# A minibinder against a putative general stress protein

The target is a putative general stress protein from Robiginitalea.

Target sequence: MGIANMFGNLFGSGDNTEGESRGGFPWNNLEDPEGEALFNAVAEGGLQVVFKHSNSCGISRIMLGRFQGLWPAGAAEFFLIDVKRNRPLSDLVAGRFGCTHQSPQVLVIRDGELVAHASHGAIESLDPEEFPVG

Starting binder: NFNIDDLNESELAFYEKHRDEMNETLSIAEKILDKIEDEKEREKFRRDAIGDFRNILEQQALDGLEFLKKEFKKLLQ

Backbone model:
Amino acid sequence: MGIANMFGNLFGSGDNTEGESRGGFPWNNLEDPEGEALFNAVAEGGLQVVFKHSNSCGISRIMLGRFQGLWPAGAAEFFLIDVKRNRPLSDLVAGRFGCTHQSPQVLVIRDGELVAHASHGAIESLDPEEFPVG
Amino acid sequence: NFNIDDLNESELAFYEKHRDEMNETLSIAEKILDKIEDEKEREKFRRDAIGDFRNILEQQALDGLEFLKKEFKKLLQ
């Protein structure tokens, strides 16, 4: 057994065979500092989930993979913020919802209000069944 | 490159407050690095681990440190 298999769960380095969602999880990747797609969706109501991710961190890659395995693709509108490339948006979101910037971090927003958040290892404890749409 | 001289006051205070756990986790990371034979994979792990430690210090994230140590220990089992 190669050493790379030992690290697959931790860093998502298993050559794209473990911890990666098949066919792509329906992320709305937020690249603008204003977060227009996110805040337009928040204004319309419903359920939005924001994942703050850092590609330079092993913990963040592990938790992104576990999140994608736990949350059904249709459970919410899903938004991804790369905090290394879009720190201004991460800070704007932190101010808007009163949730200190961290990464990895998940924010669950329902009808314009922050209803849950979790960071680091706690992300896998968020249960999508607790946040029904509707 | 992780270097204590690059830490600001709050990062250094967090490091000193949790020095034993930080140093234990760093020691485990070094043992993992010694087990990685492929140079490219070893450098990837090193960069990722440095990023994790920098993130923990910046965020003052004791829970992140505890999680990182737990995951690293699983790699050595």

All structures and binding outcomes here are computed predictions, not laboratory measurements.

## The target's S103 loop and N-terminal stretch

Round 1 makes the swaps E37D/Q59M/E71D, and predicted affinity falls far below that of the starting binder, the initial baseline. In the baseline, binder Q59 hydrogen-bonds to target S103 and H120, binder E71 forms a salt bridge with target R66, and binder E37 has no lasting partner. Methionine lacks glutamine's amide and aspartate has a shorter reach than glutamate, so either change could contribute. The variant cannot be placed reliably on the target.

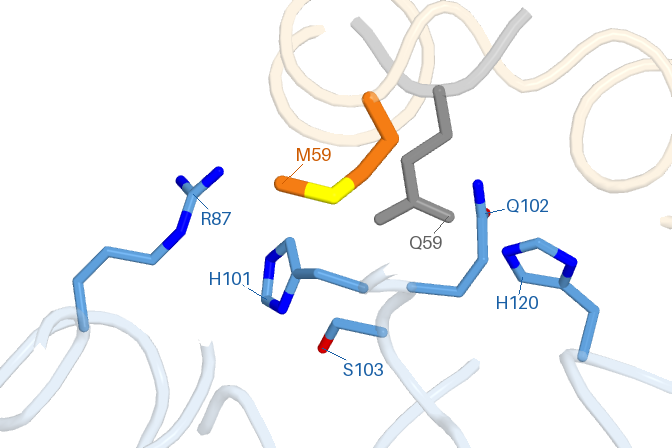
Q59M beside target Q102, S103 and H120, with the old side chain gray, the new one orange and target residues blue. Each close-up shows one of several predicted models, with close polar atoms joined by dashes; the text follows the consensus of the predictions, so the two can differ.

For round 2, E41A/A49I/F72Y/L75K, the takeaway is that modelled binding deteriorates sharply. Of the replaced residues, only L75 is well engaged, resting against target M6, F7 and L10. A charged lysine probably suits this oily patch poorly, though there is no trustworthy pose to confirm it.

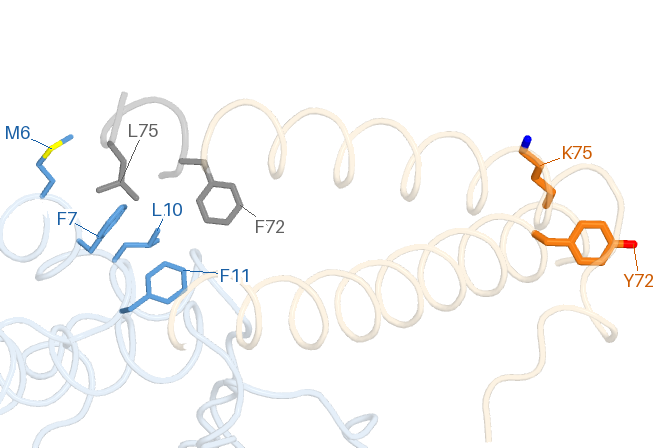
L75K and F72Y, overlaid on the baseline pose, near target M6, F7, L10 and F11.

Introduced in round 3, F45N/A61V/F67K/L75M is a major setback for predicted binding. Binder F45 normally lies against target F7 and F11, while binder F67 covers target I59, M63 and G121. Putting polar side chains on both nonpolar surfaces may explain why the variant finds no definite position.

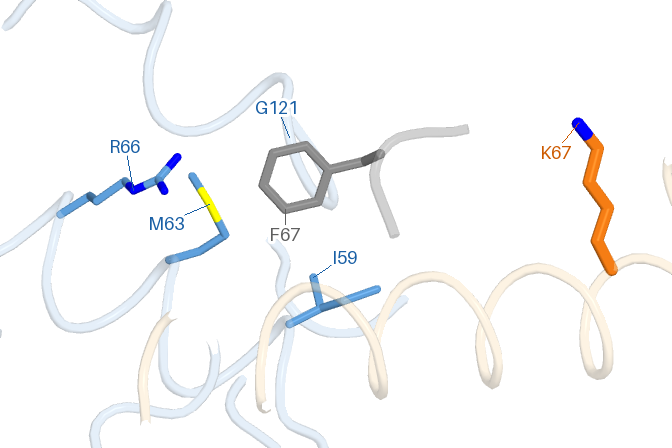
F67K, overlaid on the baseline pose, near target I59, M63 and G121.

## Around target C57, G58 and R61

With F45Y/D48S/E58D in round 4, computed affinity declines from the baseline. Binder Y45 loses the phenylalanine's packing against target F7 and F11. Binder S48 gives up contact with target F11 and a salt bridge to target R61, instead hydrogen-bonding to that arginine and the target's G58 backbone. Binder D58 retains the salt bridge to target R87. The new hydrogen bonds apparently do not repay the losses.

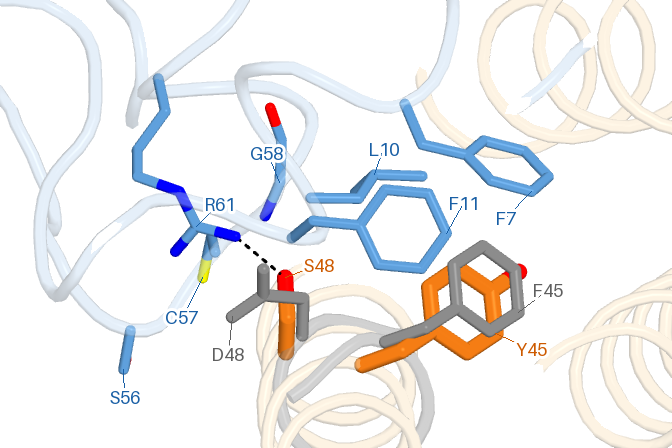
D48S and F45Y with target F7, F11, G58 and R61.

The takeaway for round 5, G51A/N55D/G64A, is that predicted binding holds about steady. Binder D55 trades packing against target C57 and hydrogen bonds to target S103 for a salt bridge with target K84. Binder Q59 also loses its bond to that serine's side chain, while binder A64 gains contact with target H120 and binder A51 stays marginal. Gains and losses may cancel, and the swaps are not kept.

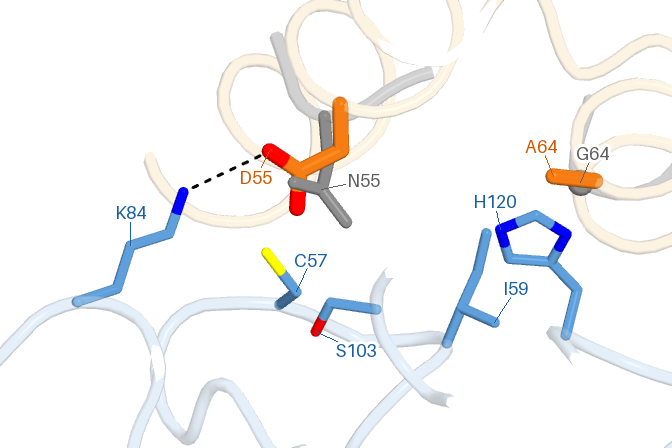
N55D and G64A with target C57, K84, S103 and H120.

In round 6, F45Y/D48Q/Q59H is a severe setback for modelled binding, leaving the pose uncertain. Neutral glutamine cannot reproduce binder D48's salt bridge with target R61. Histidine can form hydrogen bonds, but its rigid ring may not meet target S103 and H120 as binder Q59 does.

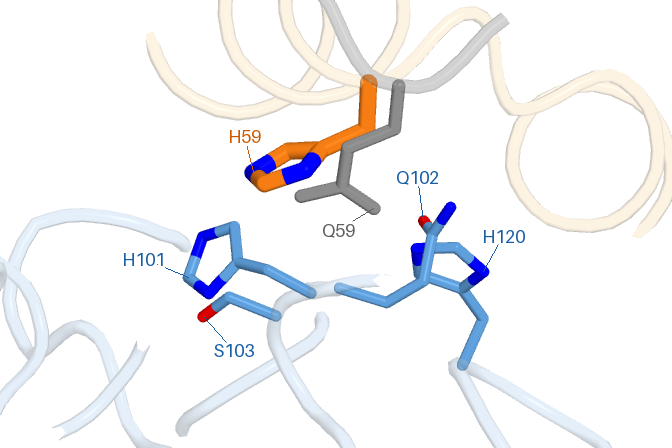
Q59H beside target H101, Q102, S103 and H120.

Round 7 brings I36G/E41I/E71Y/F72Y, and expected affinity drops steeply from the baseline. Glycine removes the side chain that binder I36 sets against target F7, and tyrosine removes the charge that pairs binder E71 with target R66. Without a dependable pose, the cause remains open.

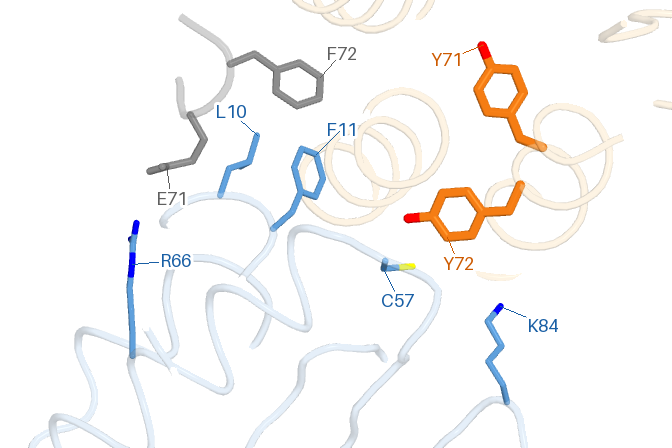
E71Y and F72Y, overlaid on the baseline pose, with target L10, F11 and R66.

For F45A/D52A/G64S in round 8, the prediction is that binding deteriorates greatly. Binder D52 nestles against target C57, G58 and I59, hydrogen-bonding to the backbone where a helix begins. Carboxylates suit such sites because the backbone NH groups lack partners within the helix. Alanine cannot supply this cap, although losing binder F45's ring may also help explain the unresolved pose.

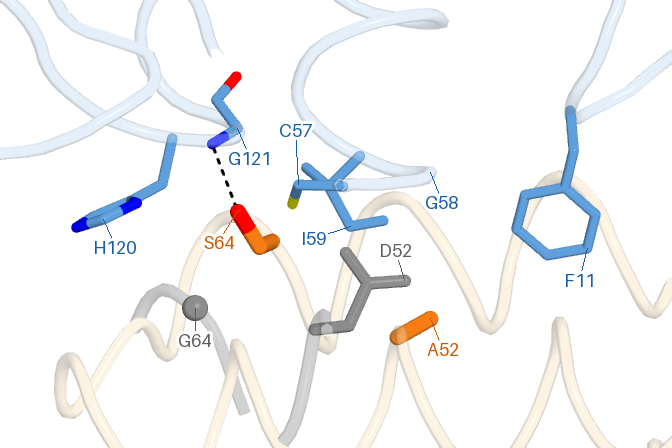
D52A and G64S with target C57, G58, I59 and H120.

Introduced in round 9, D48E/D52Y/G64K/L75A is a large setback for computed binding, and no credible pose emerges. The swaps remove the capping carboxylate, put a long charged chain near target I59 and H120, and shorten the side chain facing target M6, F7 and L10. Any of these could be costly.

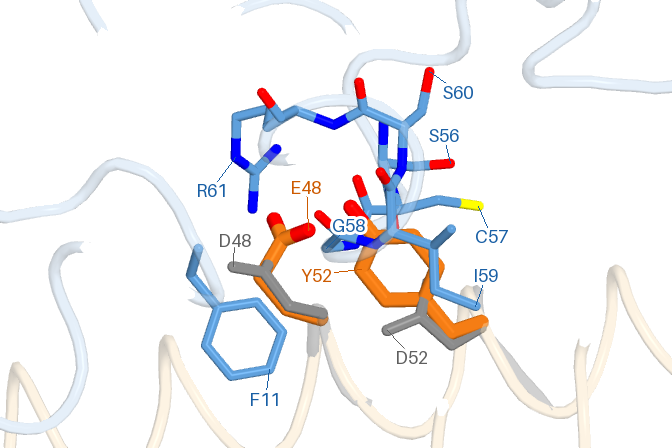
D52Y and D48E, overlaid on the baseline pose, near target G58, I59 and R61.

## Around target H120 and I59

Round 10 applies N23D/L26I/G64A, and predicted affinity improves over the baseline. Binder G64 only grazes target I59 and H120, whereas alanine's methyl group settles against the histidine. Alanine also favors helices and may steady the binder's third helix. Binder positions 23 and 26 have no lasting target contact before or after, but could act indirectly, so the credit cannot go to G64A alone. All three swaps enter the new baseline.

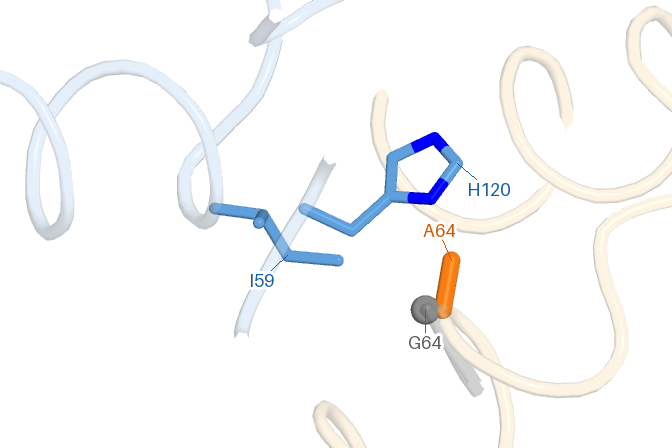
G64A beside target I59 and H120.

The takeaway for round 11, Q59H/A61L/L68E, is that modelled binding deteriorates badly. Histidine again replaces the amide that bonds to target S103 and H120, and a charge replaces binder L68's nonpolar contact with target I59. Both are plausible causes, but the pose is too uncertain to show new contacts.

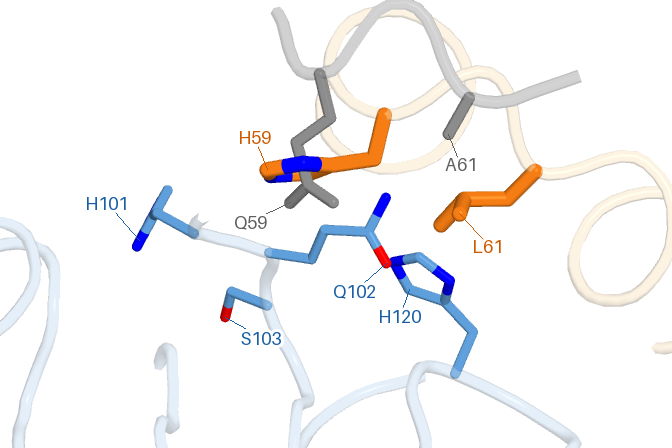
Q59H and A61L with target Q102, S103 and H120.

In round 12, D52S/A64D/L75V is a heavy setback for predicted binding, with no reliable placement. Serine is probably a poorer cap than aspartate for the backbone of target G58 and I59. Meanwhile, binder position 64 gains a charge where a methyl group met target H120, and binder V75 has less reach toward target M6 and F7.

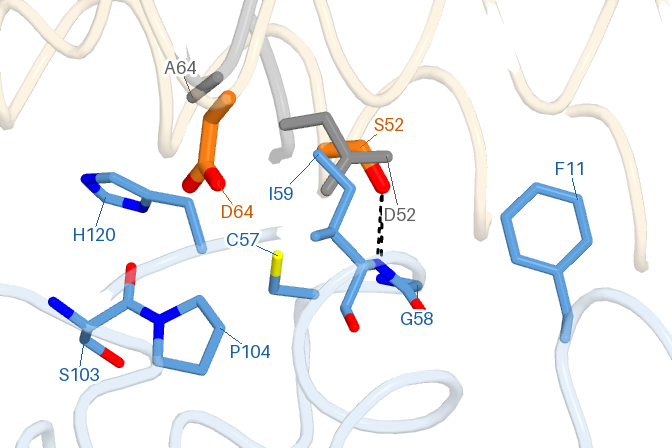
D52S and A64D with target G58, I59, S103 and H120.

## The target's G58–R66 helix and its flanks

With K40Q/F45L/N55I/E71S in round 13, computed affinity declines from the baseline. The binder shifts, and its L45 meets target F11 where phenylalanine met target F7. Binder I55 rests on target C57 but loses the hydrogen bonds to target S103. The salt bridges from binder positions 71 and 58 to target R66 and R87 also disappear, so lost polar contacts may underlie the decline.

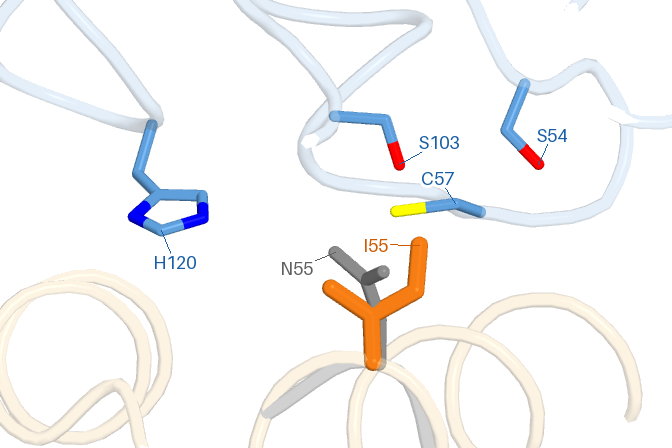
N55I near target C57 and S103, with the baseline binder overlaid on the new pose.

For round 14, R47E/D52S/Q59L/E71G, the takeaway is that expected binding deteriorates sharply. Binder R47 only brushes target S56, but the other swaps remove the capping aspartate, the amide facing target S103 and H120, and the charge facing target R66. Together these losses could account for the ill-defined pose.

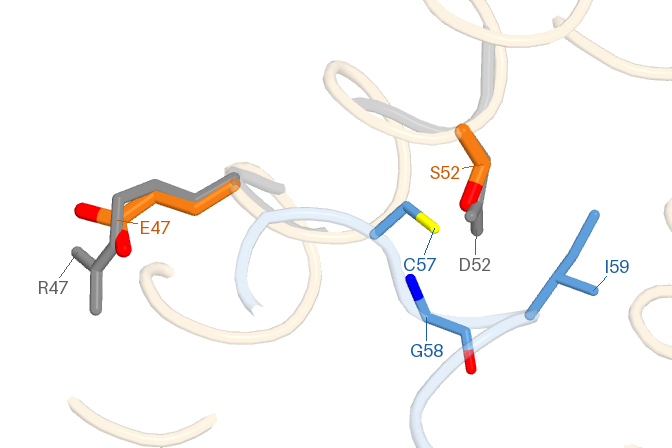
D52S and R47E, overlaid on the baseline pose, near target C57, G58 and I59.

Introduced in round 15, F45R/Q59N/F67Y is a major setback for modelled binding. Binder R45 contacts target F11 instead of F7, and binder Y67 keeps target I59 and G121 but loses M63. The shorter binder N59 makes a backbone hydrogen bond with target Q102 in place of the bonds to target S103 and H120. Binder N55 also releases that serine's side chain. The damage seems spread across packing and polar contacts.

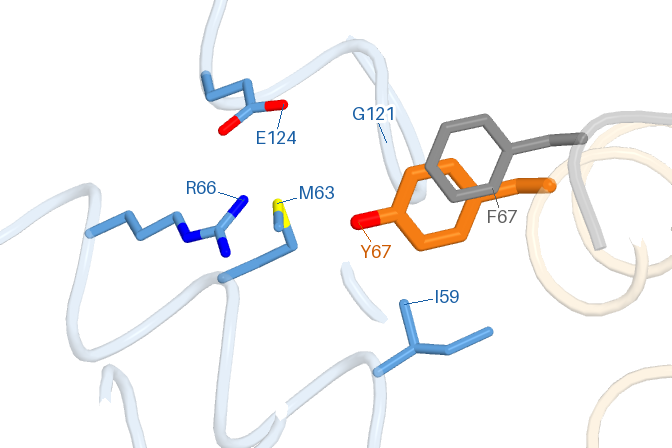
F67Y with target I59, M63, R66 and G121.

Round 16 makes K40R/K44F/D48F/E71Y, and predicted affinity improves over the baseline. Binder F48 exchanges the salt bridge with target R61 for broad packing against target F7, L10, S56, C57 and R61. Binder F44 only skims target L10, but removes a positive charge near target R61. Binder Y71 gives up the salt bridge to target R66, lying against target M6 and I62 and hydrogen-bonding to the methionine's backbone. The pose shifts, binder L75 leaves target F7, and binder position 40 still has no steady partner. Added burial and reduced repulsion plausibly outweigh the losses. E71Y also appears in the far worse round 7 variant, so its value alone is unknown. All four swaps are kept.

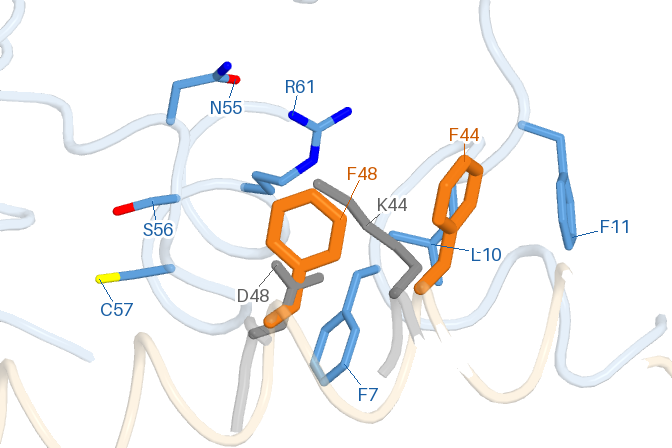
D48F and K44F with target F7, L10, S56, C57 and R61.

## The interface as a whole

The best design carries N23D/L26I/K40R/K44F/D48F/G64A/E71Y. It is predicted to bind far better than the start, with a confidently modelled interface.

Final binder: NFNIDDLNESELAFYEKHRDEMDETISIAEKILDKIEDEREREFFRRFAIGDFRNILEQQALDALEFLKKYFKKLLQ

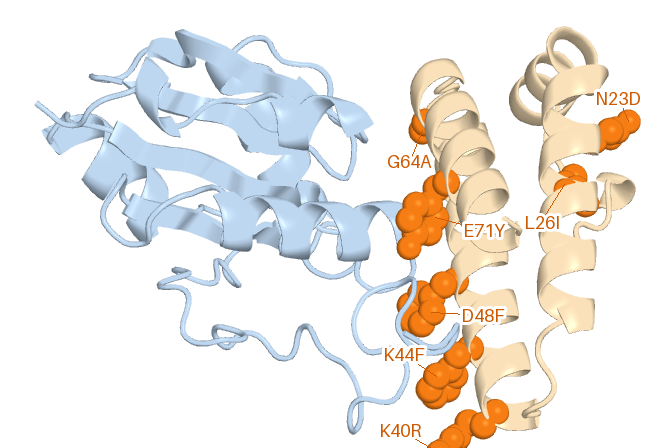
The final complex, with the target pale blue, the binder pale orange and side chains that differ from the start as orange spheres.

The predictions favor a precise polar center. Binder D52 caps the backbone of target G58 and I59, binder N55 and Q59 offer amides to target S103, and binder Q59 and D63 hydrogen-bond to target H120. Nearby, binder E58 pairs with target K84 and R87.

Around this center they favor nonpolar and aromatic side chains. Binder F45, F48, Y71, F72 and L75 gather on the target's M6, F7 and L10 stretch, binder F67 and L68 cover target I59, and the small binder A64 fits against target H120. The salt bridges to target R61 and R66 appear dispensable when aromatic packing replaces them.

The predictions argue against replacing binder D52 or Q59, trading away binder F45 or F67, and placing charges at binder positions 64, 67, 68 or 75. Because every round combines several swaps, these preferences are inferences rather than isolated effects.